Side-chain swaps in a minibinder for a bacterial N-acetyltransferase

The target is a bacterial N-acetyltransferase: MITYKTDLVDLDWEKLVDLYDVTNMCIGLGRKRETDKIRRAFEKSHSVVTAWESGVVIGSGRMISDGECYGWIHDIAVLPSHRKLGIGRAVMDKLIEGNENLLIGLTSSFEAVDFYTKLGFNKHKTAMAKYPGKSDYLYYED

The starting binder is: DDERIAFSIRLEILLLRLWNRANEEGDPEARRRVVRVSAAAASKGLISPDTAKAIRDLADKGEAQDQ

Computed backbone of the complex, before any changes:
Amino acid sequence: MITYKTDLVDLDWEKLVDLYDVTNMCIGLGRKRETDKIRRAFEKSHSVVTAWESGVVIGSGRMISDGECYGWIHDIAVLPSHRKLGIGRAVMDKLIEGNENLLIGLTSSFEAVDFYTKLGFNKHKTAMAKYPGKSDYLYYED
Amino acid sequence: DDERIAFSIRLEILLLRLWNRANEEGDPEARRRVVRVSAAAASKGLISPDTAKAIRDLADKGEAQDQ
């Protein structure tokens, strides 16, 4: 049975980091097993979701927000064996629940664009990003 | 049962960590070993066939990164 948790009470952070390690999430902090940084990121998040089966984290996600105007979804991950079972959608729905008043954004991996499109997300015509280094996700001026 | 499911998921996590290490080190033989071990584990009922396929699909995707 898959259960969803929307708070951080008594969360076993090493189990969450296991998921982010093997899915290479949280901008490489999972692979590096930067547990304290990941914990602090979740503690600062407006909304959080972890998905559990048999005492193991098999899915997760978070939203950064001021609770007033904007939200930004980060770090949506589902264990490969559990993909296409509706877990990613359930995580997204729980992050958005109660936050329908916010302008919600995200950036997708190349592989997940279809997933977010089917959830009703649209490409943004004027999105801009400035990263400290070059990224395959950004267009650069020739 | 619950313990069986937990063991299968934990084994998947272990195999994925080994895959990630092999991939980052650029070790094609280690990648092939993870795929073989995953298939063997599935044939013995230790992980689901879907889990073994997921690891193989990652291996197929990851081969382009070494070339």

All structures and binding effects described here are inferred by computation, not measured.

Round 1 swaps L58→Y in a binder loop, which is predicted to improve binding. The leucine only grazes target P80, whereas the tyrosine rests against it and hydrogen bonds to the backbone of target V22. A ring with a polar tip plausibly suits this pairing of proline and exposed backbone, though the pose also shifts and the binder's Q67 gains a backbone hydrogen bond to target Y131. The Y58 design becomes the incumbent.

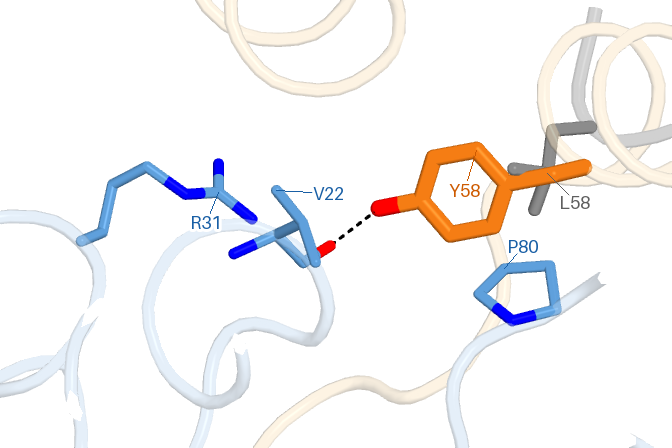
L58→Y, with the old side chain in gray, the new one in orange, and target V22, R31 and P80 in blue. Dashes in these pictures mark polar contacts in a single prediction; the text counts only contacts that most of the models share.

Round 2 tries D2→E and I9→L in helix 1, and predicted affinity hardly moves. E2 keeps the hydrogen bond to target S54, and L9 still meets target E53, V56 and I58, though not H82. Both swaps conserve the chemistry, and losing the Q67 bond to target Y131 appears to cost little. The incumbent stays.

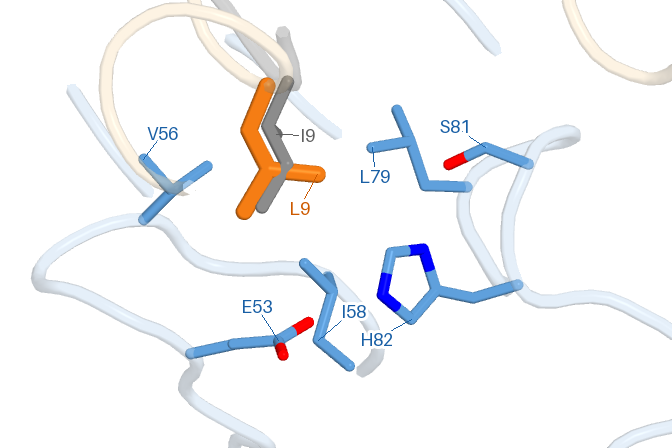
I9→L among target E53, V56, I58 and H82.

Round 3 pairs I5→P with R10→K, giving a far poorer predicted binder. K10 touches target V56 as the arginine did, but P5 gives up the isoleucine's contact with target E53 and only brushes S54. The pose shifts, and binder D2 loses its hydrogen bond. Proline may distort helix 1, although neither swap is tested alone.

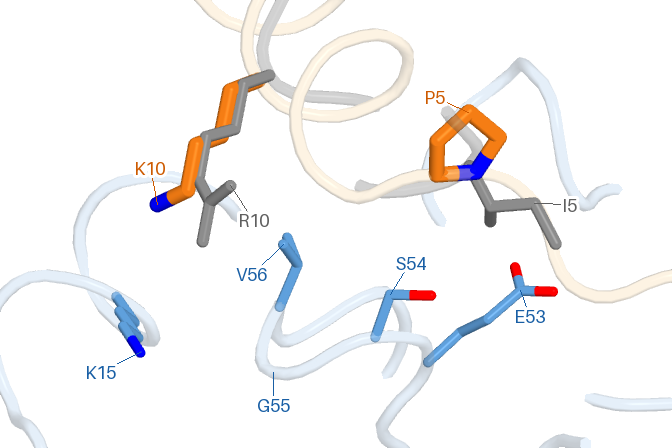
I5→P and R10→K near target E53, S54 and V56.

In round 4, I9→V and I13→K are predicted to impair binding severely. The isoleucines had contacted target E53, V56, I58, H82 and D18 between them, but the variant cannot be placed reliably, so there are no new contacts to compare. Shortening one hydrophobic side chain while putting a charge a turn away could spoil this face of the helix.

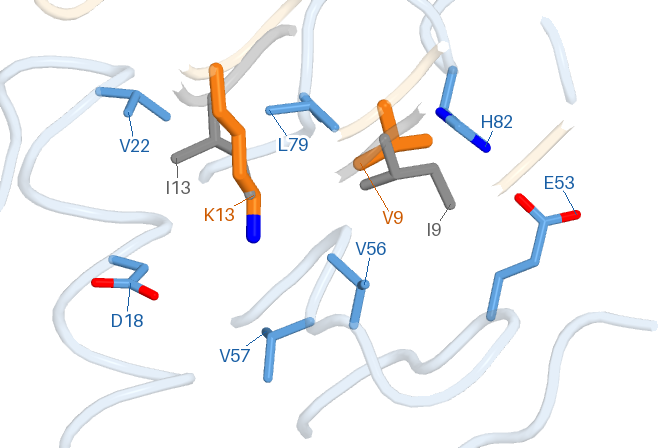
I9→V and I13→K with target D18, E53, V56 and H82.

With I13→V and L16→S in round 5, predicted affinity falls sharply. V13 still reaches target D18, while S16 keeps target V22 but loses P80. Binder D2 and I5 also let go of target S54, and new polar contacts from R17 and N20 do not compensate. Removing the leucine's nonpolar bulk is a likely cause, but the valine may contribute.

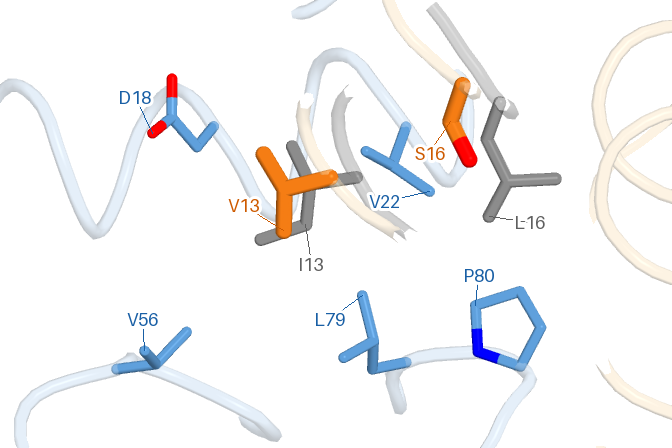
I13→V and L16→S beside target D18, V22 and P80.

Round 6 combines E12→D with Q67→V and is expected to hurt binding. E12 lies against target L79 and S81, hydrogen bonding to both the backbone and side chain of S81, and the shorter aspartate keeps only the side-chain bond. At the binder's tail, V67 loses target S108, Y131 and Y137. The pose moves too, so the blame cannot be divided.

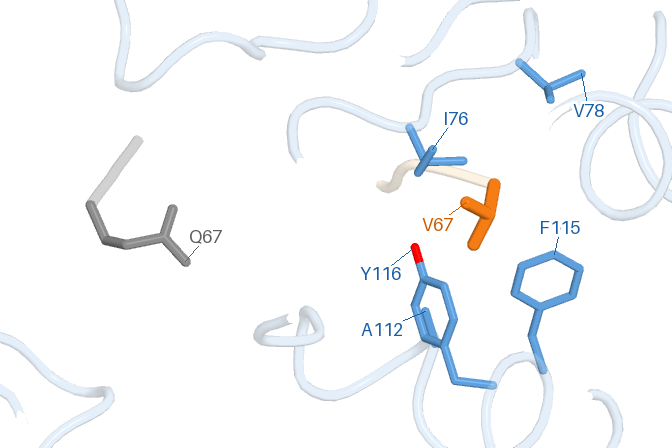
Q67→V, with the old binder laid onto the new pose, near target I76, V78, A112, F115 and Y116.

Round 7 tests I9→L alone and leaves predicted binding essentially unchanged. Leucine again covers target E53, V56 and I58 without H82, suggesting that either aliphatic side chain serves this strand surface. The swap is not kept.

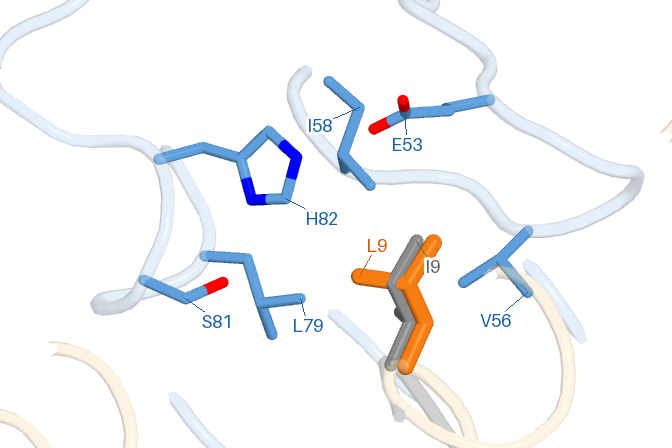
I9→L against target E53, V56, I58 and H82.

Round 8 makes E24→D in helix 1, which is expected neither to help nor to hurt. Aspartate gives up the packing against target R31 but preserves the salt bridge, so charge may matter more than length here. The incumbent keeps E24.

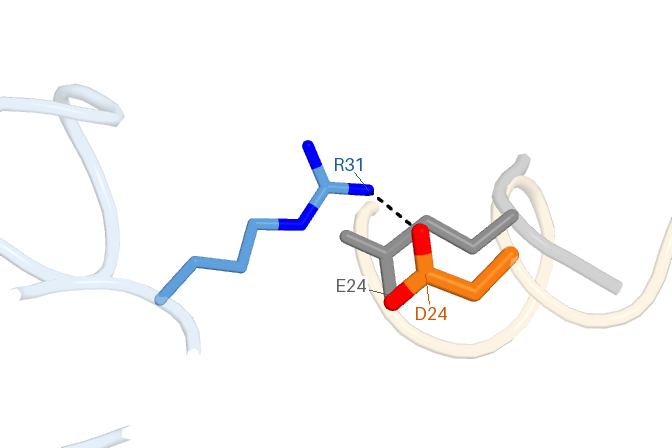
E24→D opposite target R31.

Round 9 brings R10→Y and E12→M, and predicted affinity drops steeply. Y10 retains contact with target V56. M12 still lies along target L79 and S81 but makes neither of the glutamate's hydrogen bonds, and the binder's tail loses target Y131 and Y137. As in round 6, the S81 bonds look important, with the caveat of a second swap.

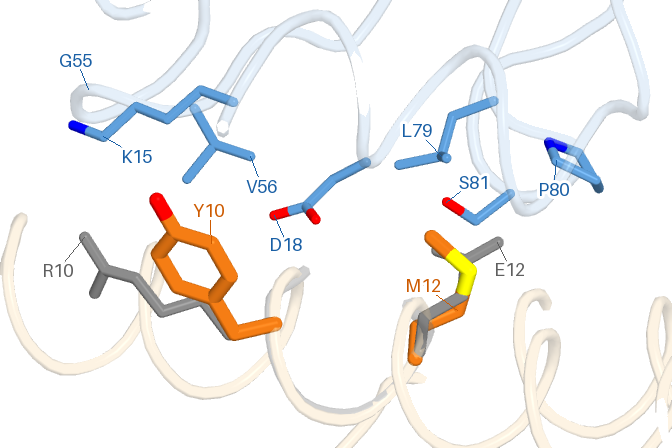
R10→Y and E12→M with target V56, L79 and S81.

Round 10, D2→E with N20→D, is predicted to impair binding greatly. E2 holds on to target S54. N20 had donated a hydrogen bond to the backbone of target V22 and touched R31, whereas D20 cannot donate and sits near the negative target D21. It finds a salt bridge with target K32, but the pose shifts and E24 loses its own bridge. Since E2 was tolerated in round 2, D20 is the likelier cause.

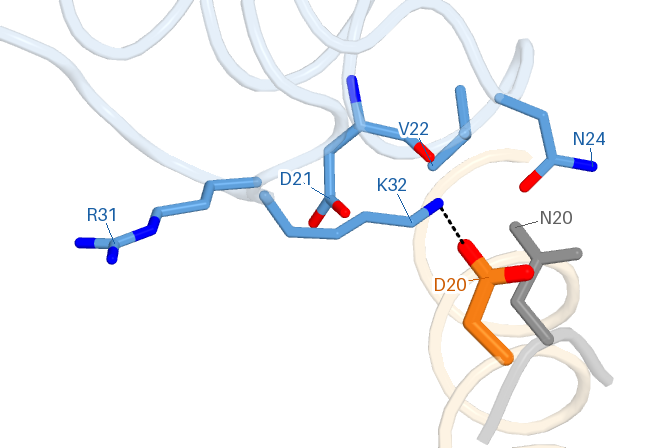
N20→D among target D21, V22, R31 and K32.

Round 11 swaps I13→F, with no real change in predicted affinity. The ring extends beyond target D18 to L19, V22, V56 and L79, while elsewhere some contacts come and others go. The contacts do not explain why the wider reach brings no gain, and I13 stays.

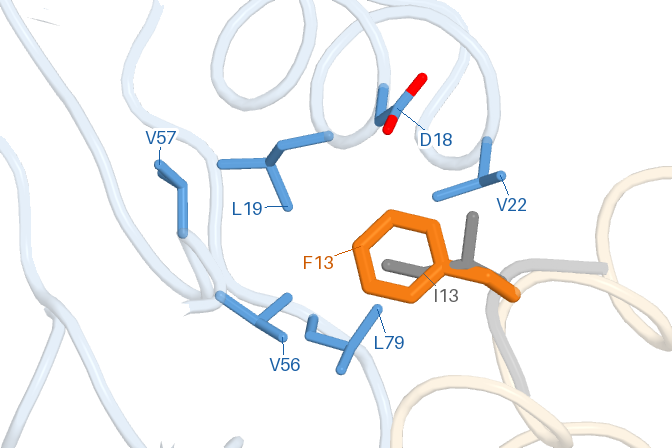
I13→F surrounded by target D18, L19, V22, V56 and L79.

In round 12, R10→N and E24→Y make a poorer predicted binder. N10 scarcely reaches target V56, and Y24 forfeits the salt bridge to target R31 without finding a stable partner. Either the shorter side chain or the missing negative charge could be responsible.

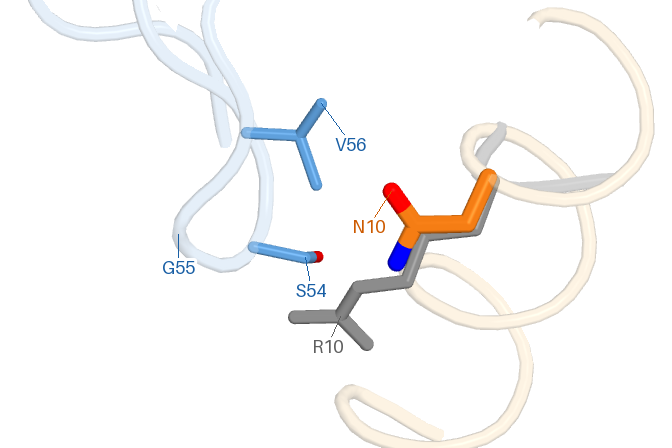
R10→N near target S54, G55 and V56.

Round 13 joins I9→L to A40→L, and predicted affinity rises. L9 makes the same contacts as in round 7, where it was neutral alone, which points to L40, at least in this pairing. Yet position 40, in helix 2, has no lasting target contact before or after. The larger side chain may adjust the binder's own packing, since loop residue D60 now touches target N24 and forms a salt bridge with target R31. Both swaps join Y58 in the new incumbent.

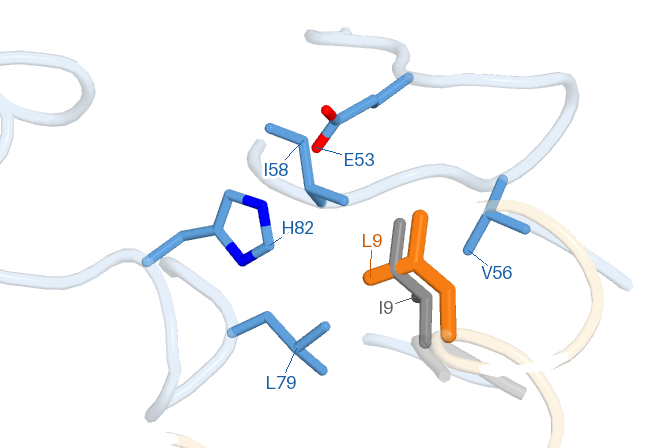
I9→L beside target E53, V56, I58 and H82.

Round 14 makes D60→N, which is expected to hurt binding. The amide is similar in size but uncharged, and it loses both target N24 and the salt bridge to R31. Binder N20 also loses its bond to target V22. This single swap supports a role for negative charge at position 60.

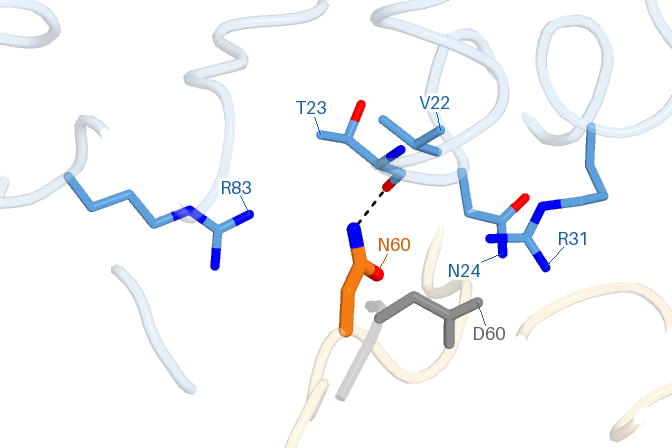
D60→N near target T23, N24 and R31.

With T51→A in helix 3, round 15 lowers predicted affinity. Threonine sits against target S81, which alanine hardly reaches. Binder A54 also loses that serine, and N20 and Y58 both lose their bonds to the backbone of target V22, so T51 may help seat a wider stretch of the interface.

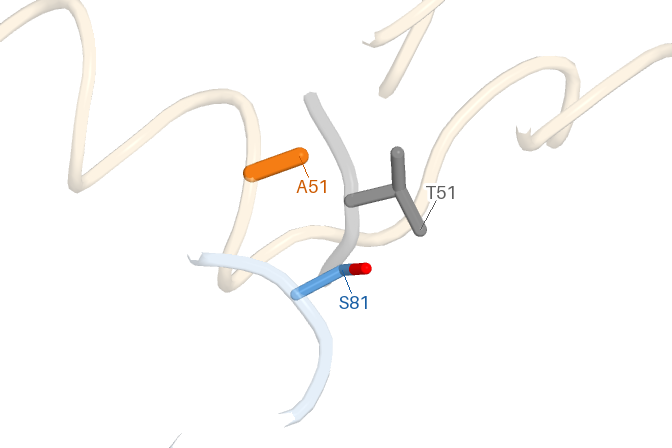
T51→A next to target S81.

Round 16 tries D2→E with D50→N and yields a poorer predicted binder. E2 again keeps target S54. D50 had no stable target contact and N50 merely skims target P80, but binder T51 and D60 lose their partners. An indirect effect of the helix 3 swap is plausible, though it is not isolated.

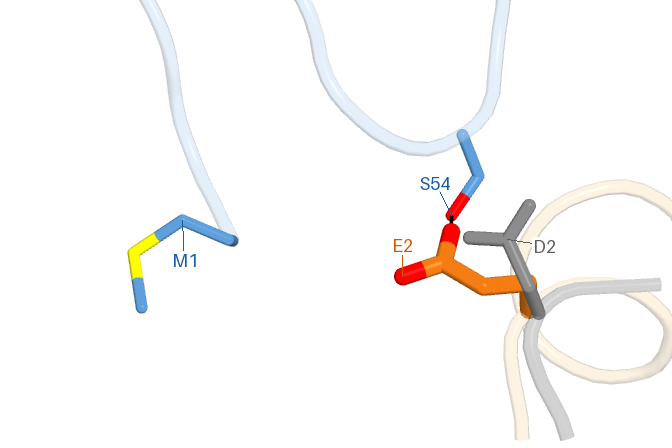
D2→E with target M1 and S54.

Round 17 combines E12→S and E24→D, which are predicted to impair binding. D24 keeps the salt bridge to target R31, while the short S12 loses its hold on target L79 and S81 altogether. D24 was neutral on the earlier incumbent, so suspicion falls on position 12.

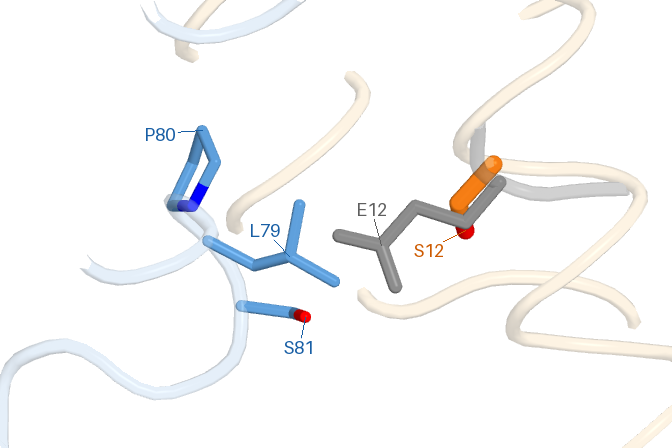
E12→S facing target L79, P80 and S81.

In round 18, R21→E comes with E24→D, and predicted affinity falls. D24 still pairs with target R31, and position 21 has no persistent target contact in either form. The visible loss is at binder D60, which separates from target N24 and R31.

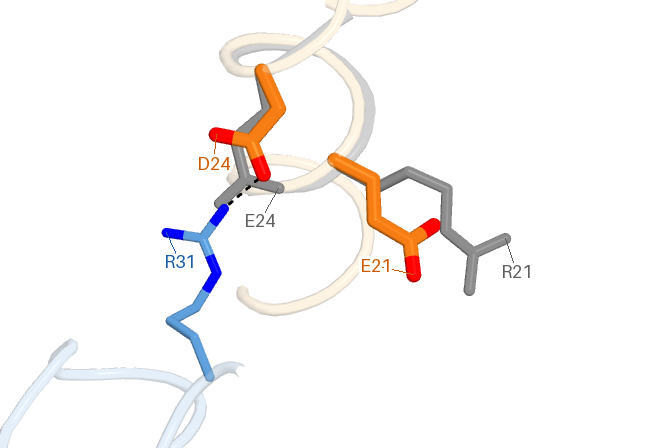
R21→E and E24→D near target R31.

Round 19 tests R21→E alone, and it too is expected to hurt binding. E21 makes only glancing contact with target R31, and D60 again loses both partners, so the loss does not require D24. Reversing this charge may crowd too many acids together and displace the loop.

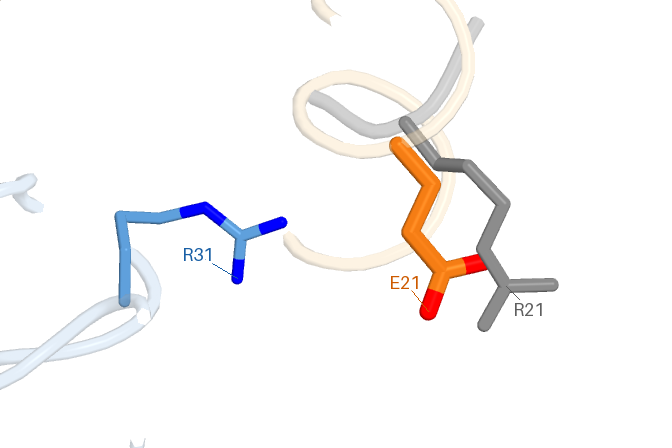
R21→E beside target R31.

The best design is the incumbent from round 13, carrying I9→L, A40→L and L58→Y. It is a far better predicted binder than the start, with a confidently modelled interface.

Its sequence is: DDERIAFSLRLEILLLRLWNRANEEGDPEARRRVVRVSALAASKGLISPDTAKAIRDYADKGEAQDQ

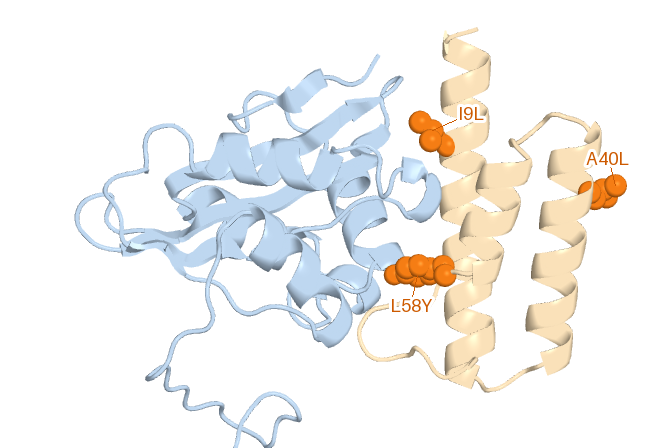
The final complex, with the target in pale blue, the binder in pale orange, and the side chains changed from the start as orange spheres.

The predictions favor a binder whose helix 1 presents hydrophobic side chains at positions 5, 9, 13 and 16, running from target E53 and V56 to V22 and P80. Isoleucine or leucine serves at 9, and phenylalanine at 13 is tolerated without gain. Alongside these, they favor glutamate at 12 for hydrogen bonds to target S81, asparagine at 20 for the backbone of target V22, and either acid at 2 and 24, for target S54 and R31 respectively. Several of these preferences rest on paired swaps.

Beyond that helix, the predictions favor tyrosine at 58 between target V22 and P80, threonine at 51 against target S81, and aspartate at 60 opposite target R31. Binder L40, R21 and perhaps D50 seem to help indirectly. The changes they argue against are proline in helix 1, small or charged replacements on its hydrophobic face, shortening or neutralizing E12, an acid at 20 or 21, and removing the charge at 60.